# Editing a nanobody against an Smr domain-containing protein

Our target was an Smr domain-containing protein from an Acidobacteriota bacterium.

Target sequence: MKRDPGTTVKACIVCGNDIEDTEWQCPFCKSPQPSQATKGSFASPRKEQIRTVNLKEGLPVVEDALSSMRREISDARACRVKVLKLVHGYGSTGTGGKIKQAVQVELASMHLQGQIRMYVVGDDYAVSVAGQELRARYPELLRSRRQDFENRGITFVEL

Starting nanobody, numbered sequentially rather than by an antibody scheme: QVQLQESGGGLVQAGGSLTLSCAVSGLTVIILTMGWFRQAPGKEREFVAAIRTIEGRTYYTDSVKGRFTISRDNAKNTVFLQMNSLKPEDTAVYYCAASGELSLYLAERPDFYNYWGQGTQVTVSS

The predicted pose of the binder on its target:
């Protein structure tokens, strides 16, 4: 049981890996981290074609992360979102890798059942034909290419 | 623990065909990518083909494209490599490999795979 404040962790907002709560820069993807805000003001929902969902928010267990993914897919579909960027981490510190694998197994099954149009794992996003075609369909994805290219902690889903 | 066992290797004349099999047992983790590699004497192990185990998407190195086909038996955890129009340069030890991750691009790299078979010899005589 952890009670030491010096051992608290958070999920990187870009790649989803567990990092120390005090980190201002992710040691894995090098992305800046926001200041620690416990009263975060979330932007109002926007009418966007592309939405980012951090499945590591709150450091959930795998089952809770999958439940959140299903809710977010359902909500995104209802809001006519076209692409979800799922942040799940790739695990070097416990649950991150398990969440990635569980998410990708479920997305593969959903794709086979026709519940999503396609998905592209972050490892393939920059160089694969599927990733290139997705960016061609949704040019807005190029705005975050520095954070997204070679990001093993994310997966894109086209609805 | 995950174990991979190849079979189906042997001696064949140029222009002939062979089918390699790779049986997966001891499944303590989910396997999402399987691949075939080969190693000729004095050369580094090189990528041949890979398949995503759930959706069946495949990828091949250029030198075997159109001649080799990777496939999977959905009822069993068995992956196949059908090798047609064999050439003497295809002579090698063929290895089956497995990974718990989905990436066809990283699937060309041996360090992407956590589990390896012992290898099966394929010899193509001229």
């Amino acid at each position: 049981m952890k009670r030491d404040p010096g051992t608290t962790v958070k999920a990187c907002i870009v790649c989803g890996n567990d990092i120390e709560d005090t980190e201002w820069q992710c040691p894995f993807c090098k992305s800046p981290q926001p200041s620690q805000a416990t009263k975060g003001s979330f932007a109002s929902p926007r009418k966007e074609q592309i939405r980012t969902v951090n499945l590591k928010e709150g450091l959930p267990v795998v089952e809770d992360a999958l439940s959140s993914m299903r809710r977010e897919i359902s909500d995104a579909r209802a809001c006519r979102v076209k692409v979800l960027k799922l942040v799940h981490g790739y695990g070097s510190t416990g649950t991150g890798g398990k969440i990635k694998q569980a998410v990708q197994v479920e997305l593969a099954s959903m794709h086979l059942q026709g519940q999503i149009r396609m998905y592209v794992v972050g490892d393939d996003y920059a160089v694969s034909v599927a990733g290139q075609e997705l960016r061609a369909r949704y040019p807005e994805l190029l705005r975050s290419r520095r954070q997204d290219f070679e990001n093993r902690g994310i997966t894109f889903v086209e609805l | 623990q995950v174990q991979l066992q190849e079979s189906g290797g042997g001696l064949v004349q140029a222009g002939g065909s062979l089918t390699l099999s790779c049986a997966v047992s001891g499944l303590t983790v989910i396997i999402l990518t399987m691949g075939w590699f080969r190693q000729a004497p004095g050369k580094e192990r090189e990528f041949v083909a890979a398949i995503r185990t759930i959706e069946g998407r495949t990828y091949y190195t250029d030198s075997v494209k159109g001649r080799f086909t990777i496939s999977r038996d959905n009822a069993k955890n068995t992956v196949f490599l059908q090798m047609n129009s064999l050439k003497p340069e295809d002579t090698a030890v063929y290895y089956c490999a497995a990974s718990g991750e989905l990436s066809l691009y990283l699937a060309e790299r041996p360090d992407f795979y956590n589990y390896w078979g012992q290898g099966t010899q394929v010899t193509v005589s001229s």

Every structure and binding outcome here was computed, with no measurement behind it.

## 1. Isoleucine 54 to tryptophan

Following the edit of isoleucine 54 to tryptophan, predicted binding was reduced. In the nanobody's CDR2 loop, Ile54 had rested against Val105 and Ala108 on a target helix. The candidate could not be placed reliably, perhaps because an indole ring was too bulky for that spot. The starting design remained the incumbent, our best so far.

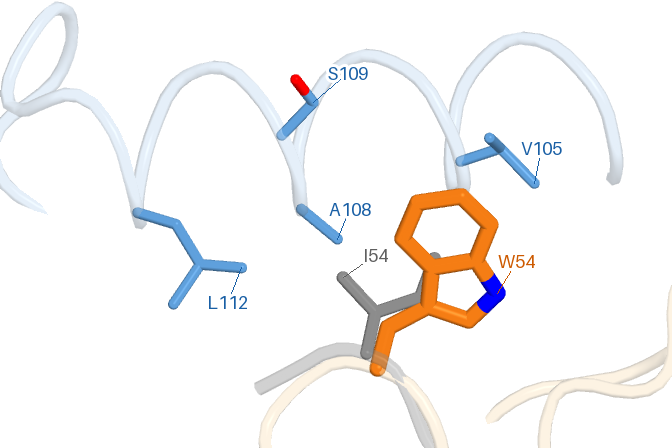
Isoleucine 54 (gray) to tryptophan (orange), with target Val105, Ala108, Ser109 and Leu112 in blue. These views use one predicted model apiece and draw its polar contacts as dashes; a bond that most other predictions lack is treated as absent in the text.

## 2. Leucine 106 to arginine

With leucine 106 changed to arginine, computed binding strength seemed higher than the incumbent's. Consider what this CDR3 leucine had been lying against: an acid, target Asp123. Arginine kept that packing and added a salt bridge, which apparently outweighed having the target's positive Arg152 nearby. This candidate became the incumbent.

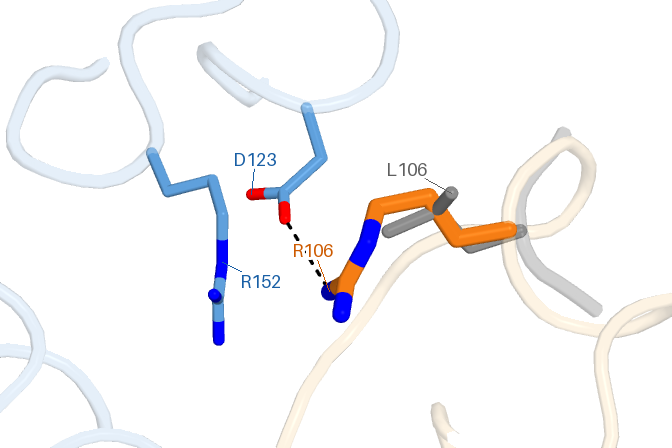
Leucine 106 to arginine, with target Asp123 and Arg152.

## 3. Arginine 106 to serine

Arginine 106 to serine was predicted to disfavor complex formation strongly. Serine, short and neutral, could not reproduce the salt bridge to target Asp123, and no trustworthy complex emerged. That again suggested a role for arginine's reach and charge, and Arg106 stayed.

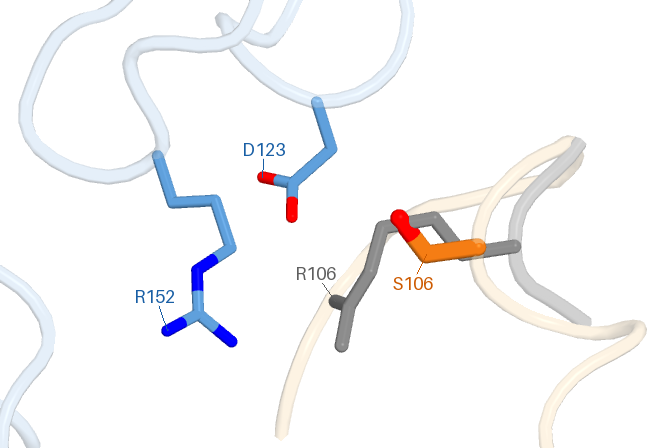
Arginine 106 to serine, beside target Asp123 and Arg152.

## 4. Aromatic edits at 104, 105 and 106

Benchmarked against the incumbent, a candidate combining leucine 104 to tyrosine, tyrosine 105 to tryptophan and arginine 106 to tyrosine ranked far lower for predicted binding. Leu104 had only grazed target Asp124, while Tyr105 had lain against Asp124, Val127 and Ser128. The new binding geometry was uncertain. Removing Arg106's salt bridge was a plausible cause, but so was crowding from the rings. None of these edits was kept.

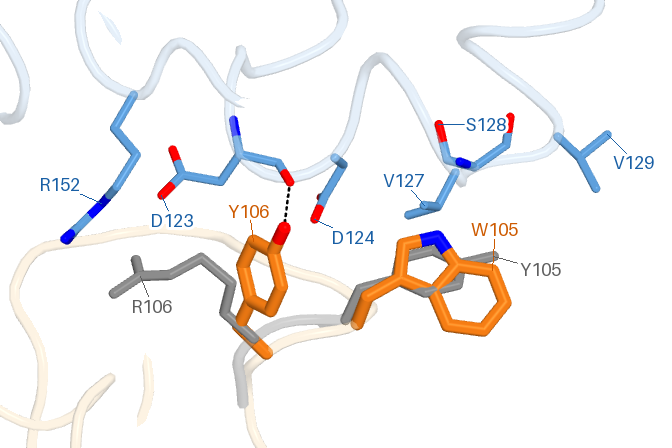
Tyrosine 105 to tryptophan and arginine 106 to tyrosine, with target residues including Asp123, Asp124 and Val127.

## 5. Glycine 100 to serine

Once glycine 100 was changed to serine, the nanobody was expected to bind about as before. This CDR3 position had hydrogen-bonded to target Gln101 through its backbone, and serine did the same, so the small side chain apparently made little difference. The incumbent kept its glycine.

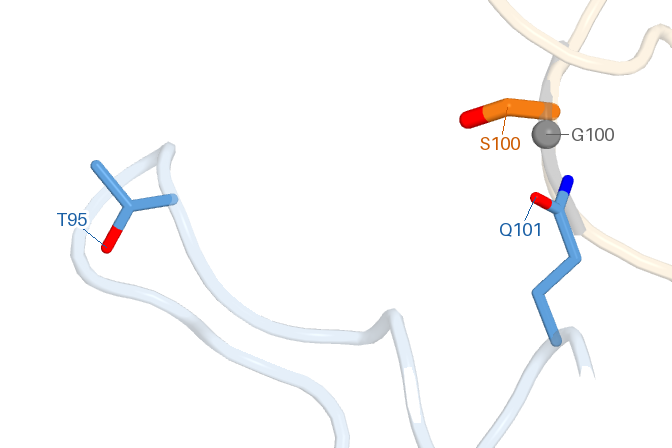
Glycine 100 to serine, with target Thr95 and Gln101.

## 6. Glutamate 101 to leucine

The predicted effect of glutamate 101 to leucine was much weaker binding. Although close to the target's negative Asp123, this CDR3 glutamate had formed salt bridges with target Lys100 and Arg152. Leucine offered those basic residues no countercharge, which may explain why no convincing complex appeared. Glu101 was retained.

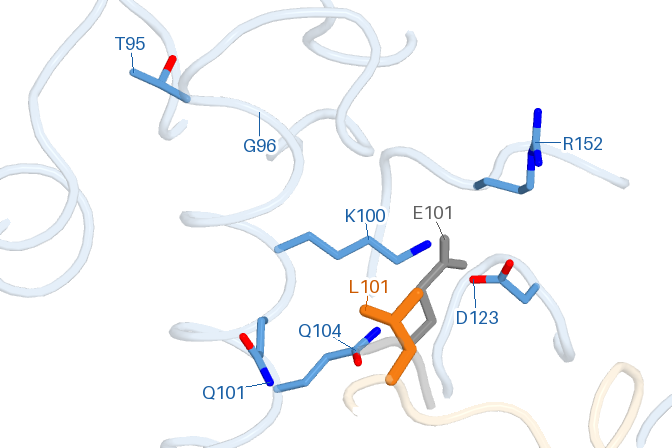
Glutamate 101 to leucine, among target residues including Lys100, Asp123 and Arg152.

## 7. Tyrosine 105 to valine

Following the edit of tyrosine 105 to valine, modelled binding was enhanced. The smaller CDR3 residue gave up target Ser128, still touched Asp124 and Val127, and gained a backbone hydrogen bond to Asp124. Over in CDR2, Glu55 picked up a hydrogen bond to target His111. Perhaps shedding the ring let the nanobody settle more snugly. Valine joined Arg106 in the new incumbent.

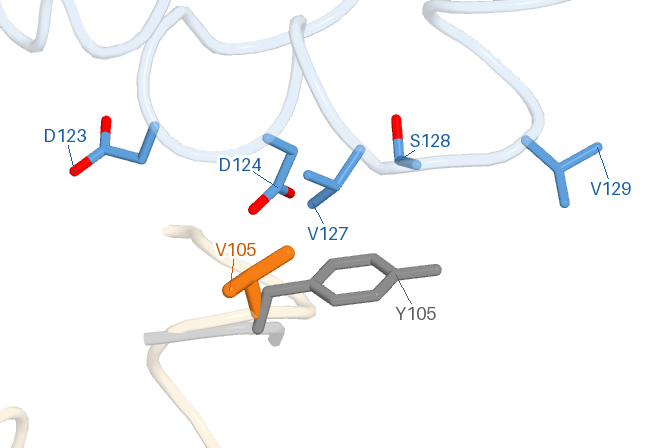
Tyrosine 105 to valine, with target residues including Asp124, Val127 and Ser128.

## 8. Leucine 102 to aspartate

For leucine 102 to aspartate, computed binding strength seemed far lower than the incumbent's. This CDR3 leucine had leaned on Tyr119 and Val121 in a target strand. Aspartate traded that packing for a hydrogen bond to Tyr119, probably poor compensation for putting a charge against a hydrophobic patch.

The nanobody's Glu55 also shifted, meeting target Leu112 but losing its packing with Ala108 and Tyr119 and its hydrogen bond to His111. The incumbent stood.

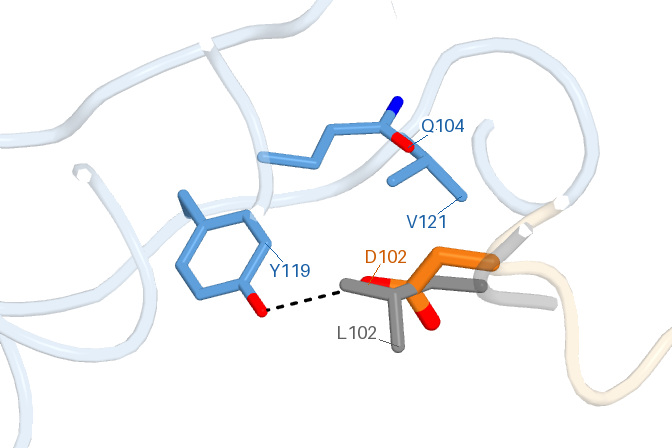
Leucine 102 to aspartate, with target Gln104, Tyr119 and Val121.

## 9. Glutamate 101 to arginine

Glutamate 101 to arginine was predicted to disfavor complex formation heavily. The incumbent's glutamate had paired with target Lys100, whereas arginine would be expected to repel it. You might have thought nearby target Asp123 could serve as a replacement partner, but the candidate found no dependable placement, and the edit was dropped.

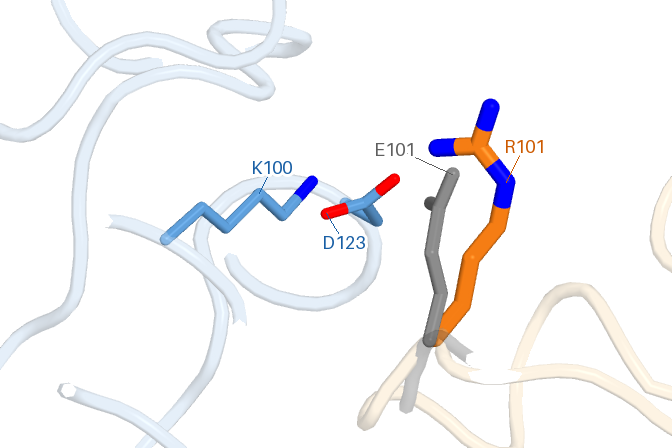
Glutamate 101 to arginine, laid onto the earlier design's pose, with target Lys100 and Asp123.

## 10. Leucine 102 to glycine

Set against the incumbent, the leucine 102 to glycine candidate ranked lower for predicted binding. Glycine made a backbone hydrogen bond to target Gln104 but had no side chain to cover Tyr119 and Val121, which was probably the main cost. Elsewhere, Leu32 in CDR1 gained contact with target Gln104, while Glu55 exchanged target Ala108 and His111 for Leu112. The penalty was milder than with aspartate, but leucine stayed.

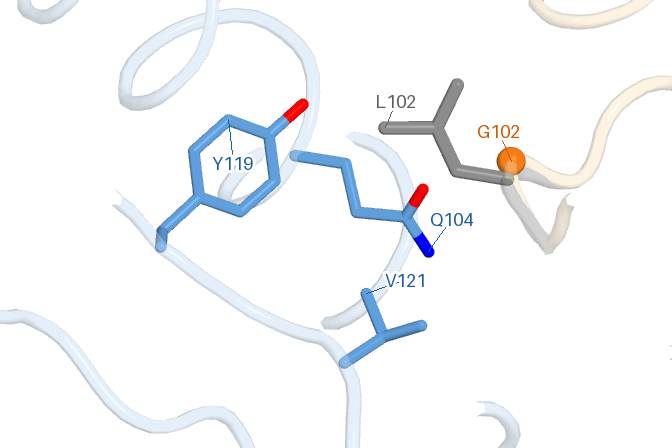
Leucine 102 to glycine, beside target Gln104, Tyr119 and Val121.

## 11. Edits at 102, 103 and 106

With leucine 102 to arginine, serine 103 to leucine and arginine 106 to lysine all in place, the nanobody was expected to bind far more loosely. These edits brought a charge to the hydrophobic patch, removed the hydroxyl of a serine that had hydrogen-bonded to target Asp124, and altered Asp123's salt-bridge partner. With simultaneous changes and no reliable structure, we could not divide the blame. All were discarded.

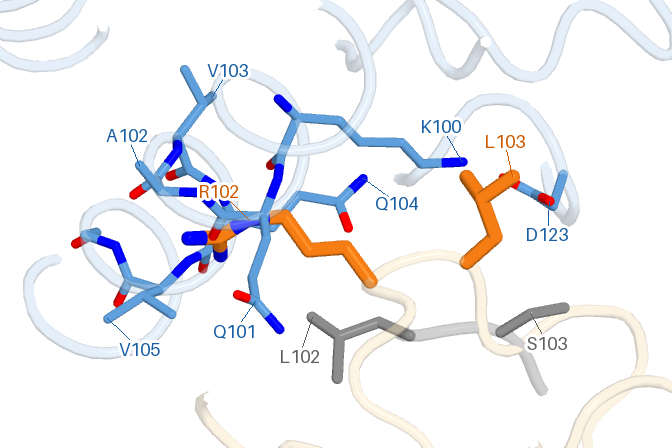
Leucine 102 to arginine and serine 103 to leucine, laid onto the earlier design's pose, with target residues including Lys100, Gln104 and Asp123.

## 12. Leucine 102 to isoleucine

The predicted effect of leucine 102 to isoleucine was stronger binding. Where leucine had touched target Tyr119 and Val121, isoleucine sat against Tyr119 and Gln104, with a backbone hydrogen bond to the latter. Glycine had made that bond too, so the benefit may have come from combining it with hydrophobic packing. Although the nanobody's Arg52 lost its salt bridge to target Asp124, this candidate became the incumbent.

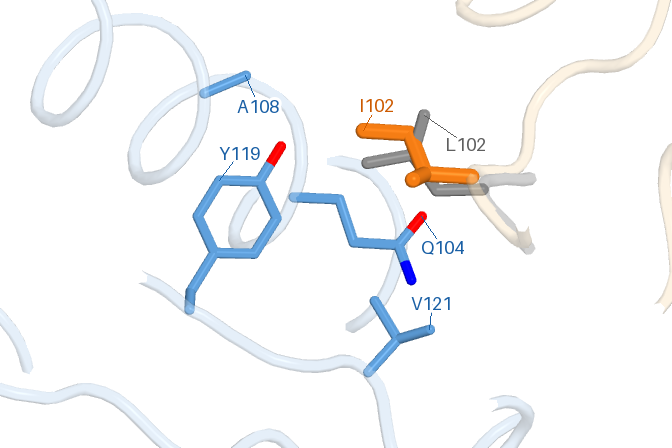
Leucine 102 to isoleucine, with target Gln104, Ala108, Tyr119 and Val121.

## 13. Glutamate 101 to aspartate

Following the edit of glutamate 101 to aspartate, modelled binding was reduced. The shorter acid still paired with target Lys100 and still sat near Asp123. Next door, however, Ile102 lost its backbone hydrogen bond to target Gln104. Possibly the loop had to adjust to the shorter reach, at a cost not repaid by Arg106 ending up farther from target Lys100. Glutamate stayed.

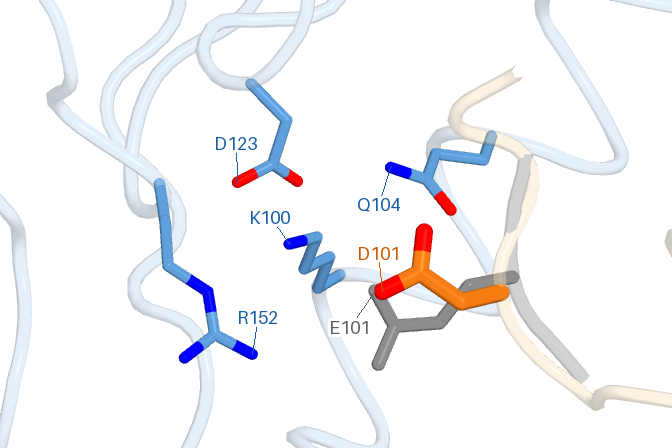
Glutamate 101 to aspartate, with target Lys100, Gln104, Asp123 and Arg152.

## 14. Edits at 52, 100 and 104

For arginine 52 to lysine, glycine 100 to lysine and leucine 104 to isoleucine together, computed binding strength seemed higher than the incumbent's. In CDR2, Arg52 had brushed target Tyr119 and Asp124, and lysine brushed only Tyr119. Position 100 lost its backbone hydrogen bond to target Gln101, merely skimming that residue and Gln104. Position 104 kept its backbone bond to target Asp124, and Glu55 gained packing against target His111.

These contacts did not clearly explain the gain, and no single edit could claim it. All three were carried forward.

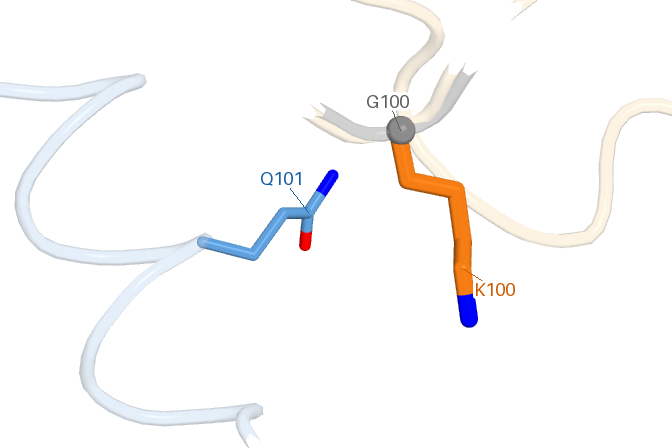
Glycine 100 to lysine, with target Gln101.

## 15. Isoleucine 54 to proline

Isoleucine 54 to proline was predicted to disfavor complex formation sharply. Proline still met target Ala108 but no longer reached the target's Val105, and neighboring Glu55 lost its packing against target His111. Reduced hydrophobic coverage and a constrained CDR2 backbone may both have contributed. Ile54 remained.

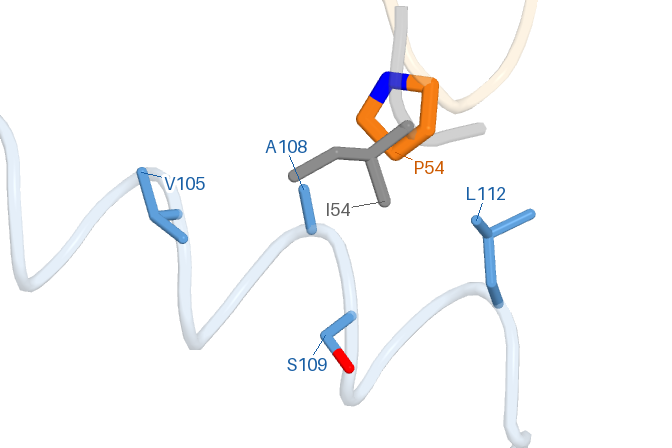
Isoleucine 54 to proline, with target Val105, Ala108, Ser109 and Leu112.

## The resulting design

Candidate 14 was the best overall, far ahead of the start in predicted binding and with a confidently modelled interface. It carried arginine 52 to lysine, glycine 100 to lysine, leucine 102 to isoleucine, leucine 104 to isoleucine, tyrosine 105 to valine and leucine 106 to arginine.

Final sequence: QVQLQESGGGLVQAGGSLTLSCAVSGLTVIILTMGWFRQAPGKEREFVAAIKTIEGRTYYTDSVKGRFTISRDNAKNTVFLQMNSLKPEDTAVYYCAASKEISIVRAERPDFYNYWGQGTQVTVSS

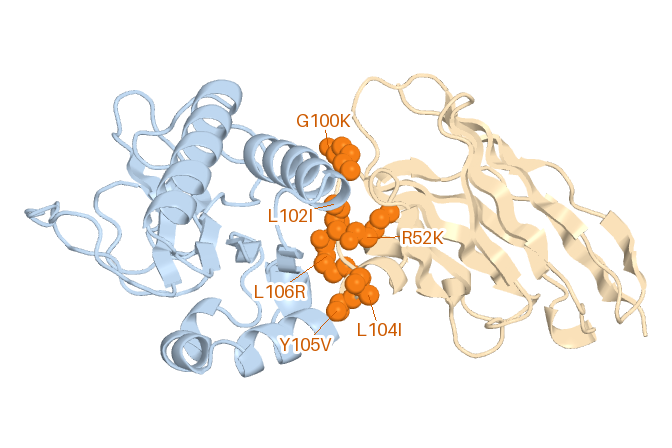
The whole final complex, with the target pale blue, the nanobody pale orange and side chains that differ from the start as orange spheres.

## What did this target want?

In CDR3, the predictions favored glutamate at 101 opposite target Lys100, and arginine at 106 opposite target Asp123. Between them, they favored branched hydrophobic side chains: isoleucine at 102 against target Gln104, Tyr119 and Val121, and a compact valine at 105 against target Val127. Ser103 and the backbone at 104 and 105 held target Asp124 through hydrogen bonds.

In CDR2, they favored isoleucine at 54 against the target's Val105 and Ala108. Glu55 hydrogen-bonded to target His111 and Tyr119, and CDR1's Ile30 and Leu32 lay along the helix, though these three positions were never varied.

As for what to avoid, the predictions argued against tryptophan or proline at 54, removing or reversing the charge at 101, or even shortening that acid. They also weighed against aspartate or glycine at 102, and against giving up the arginine at 106.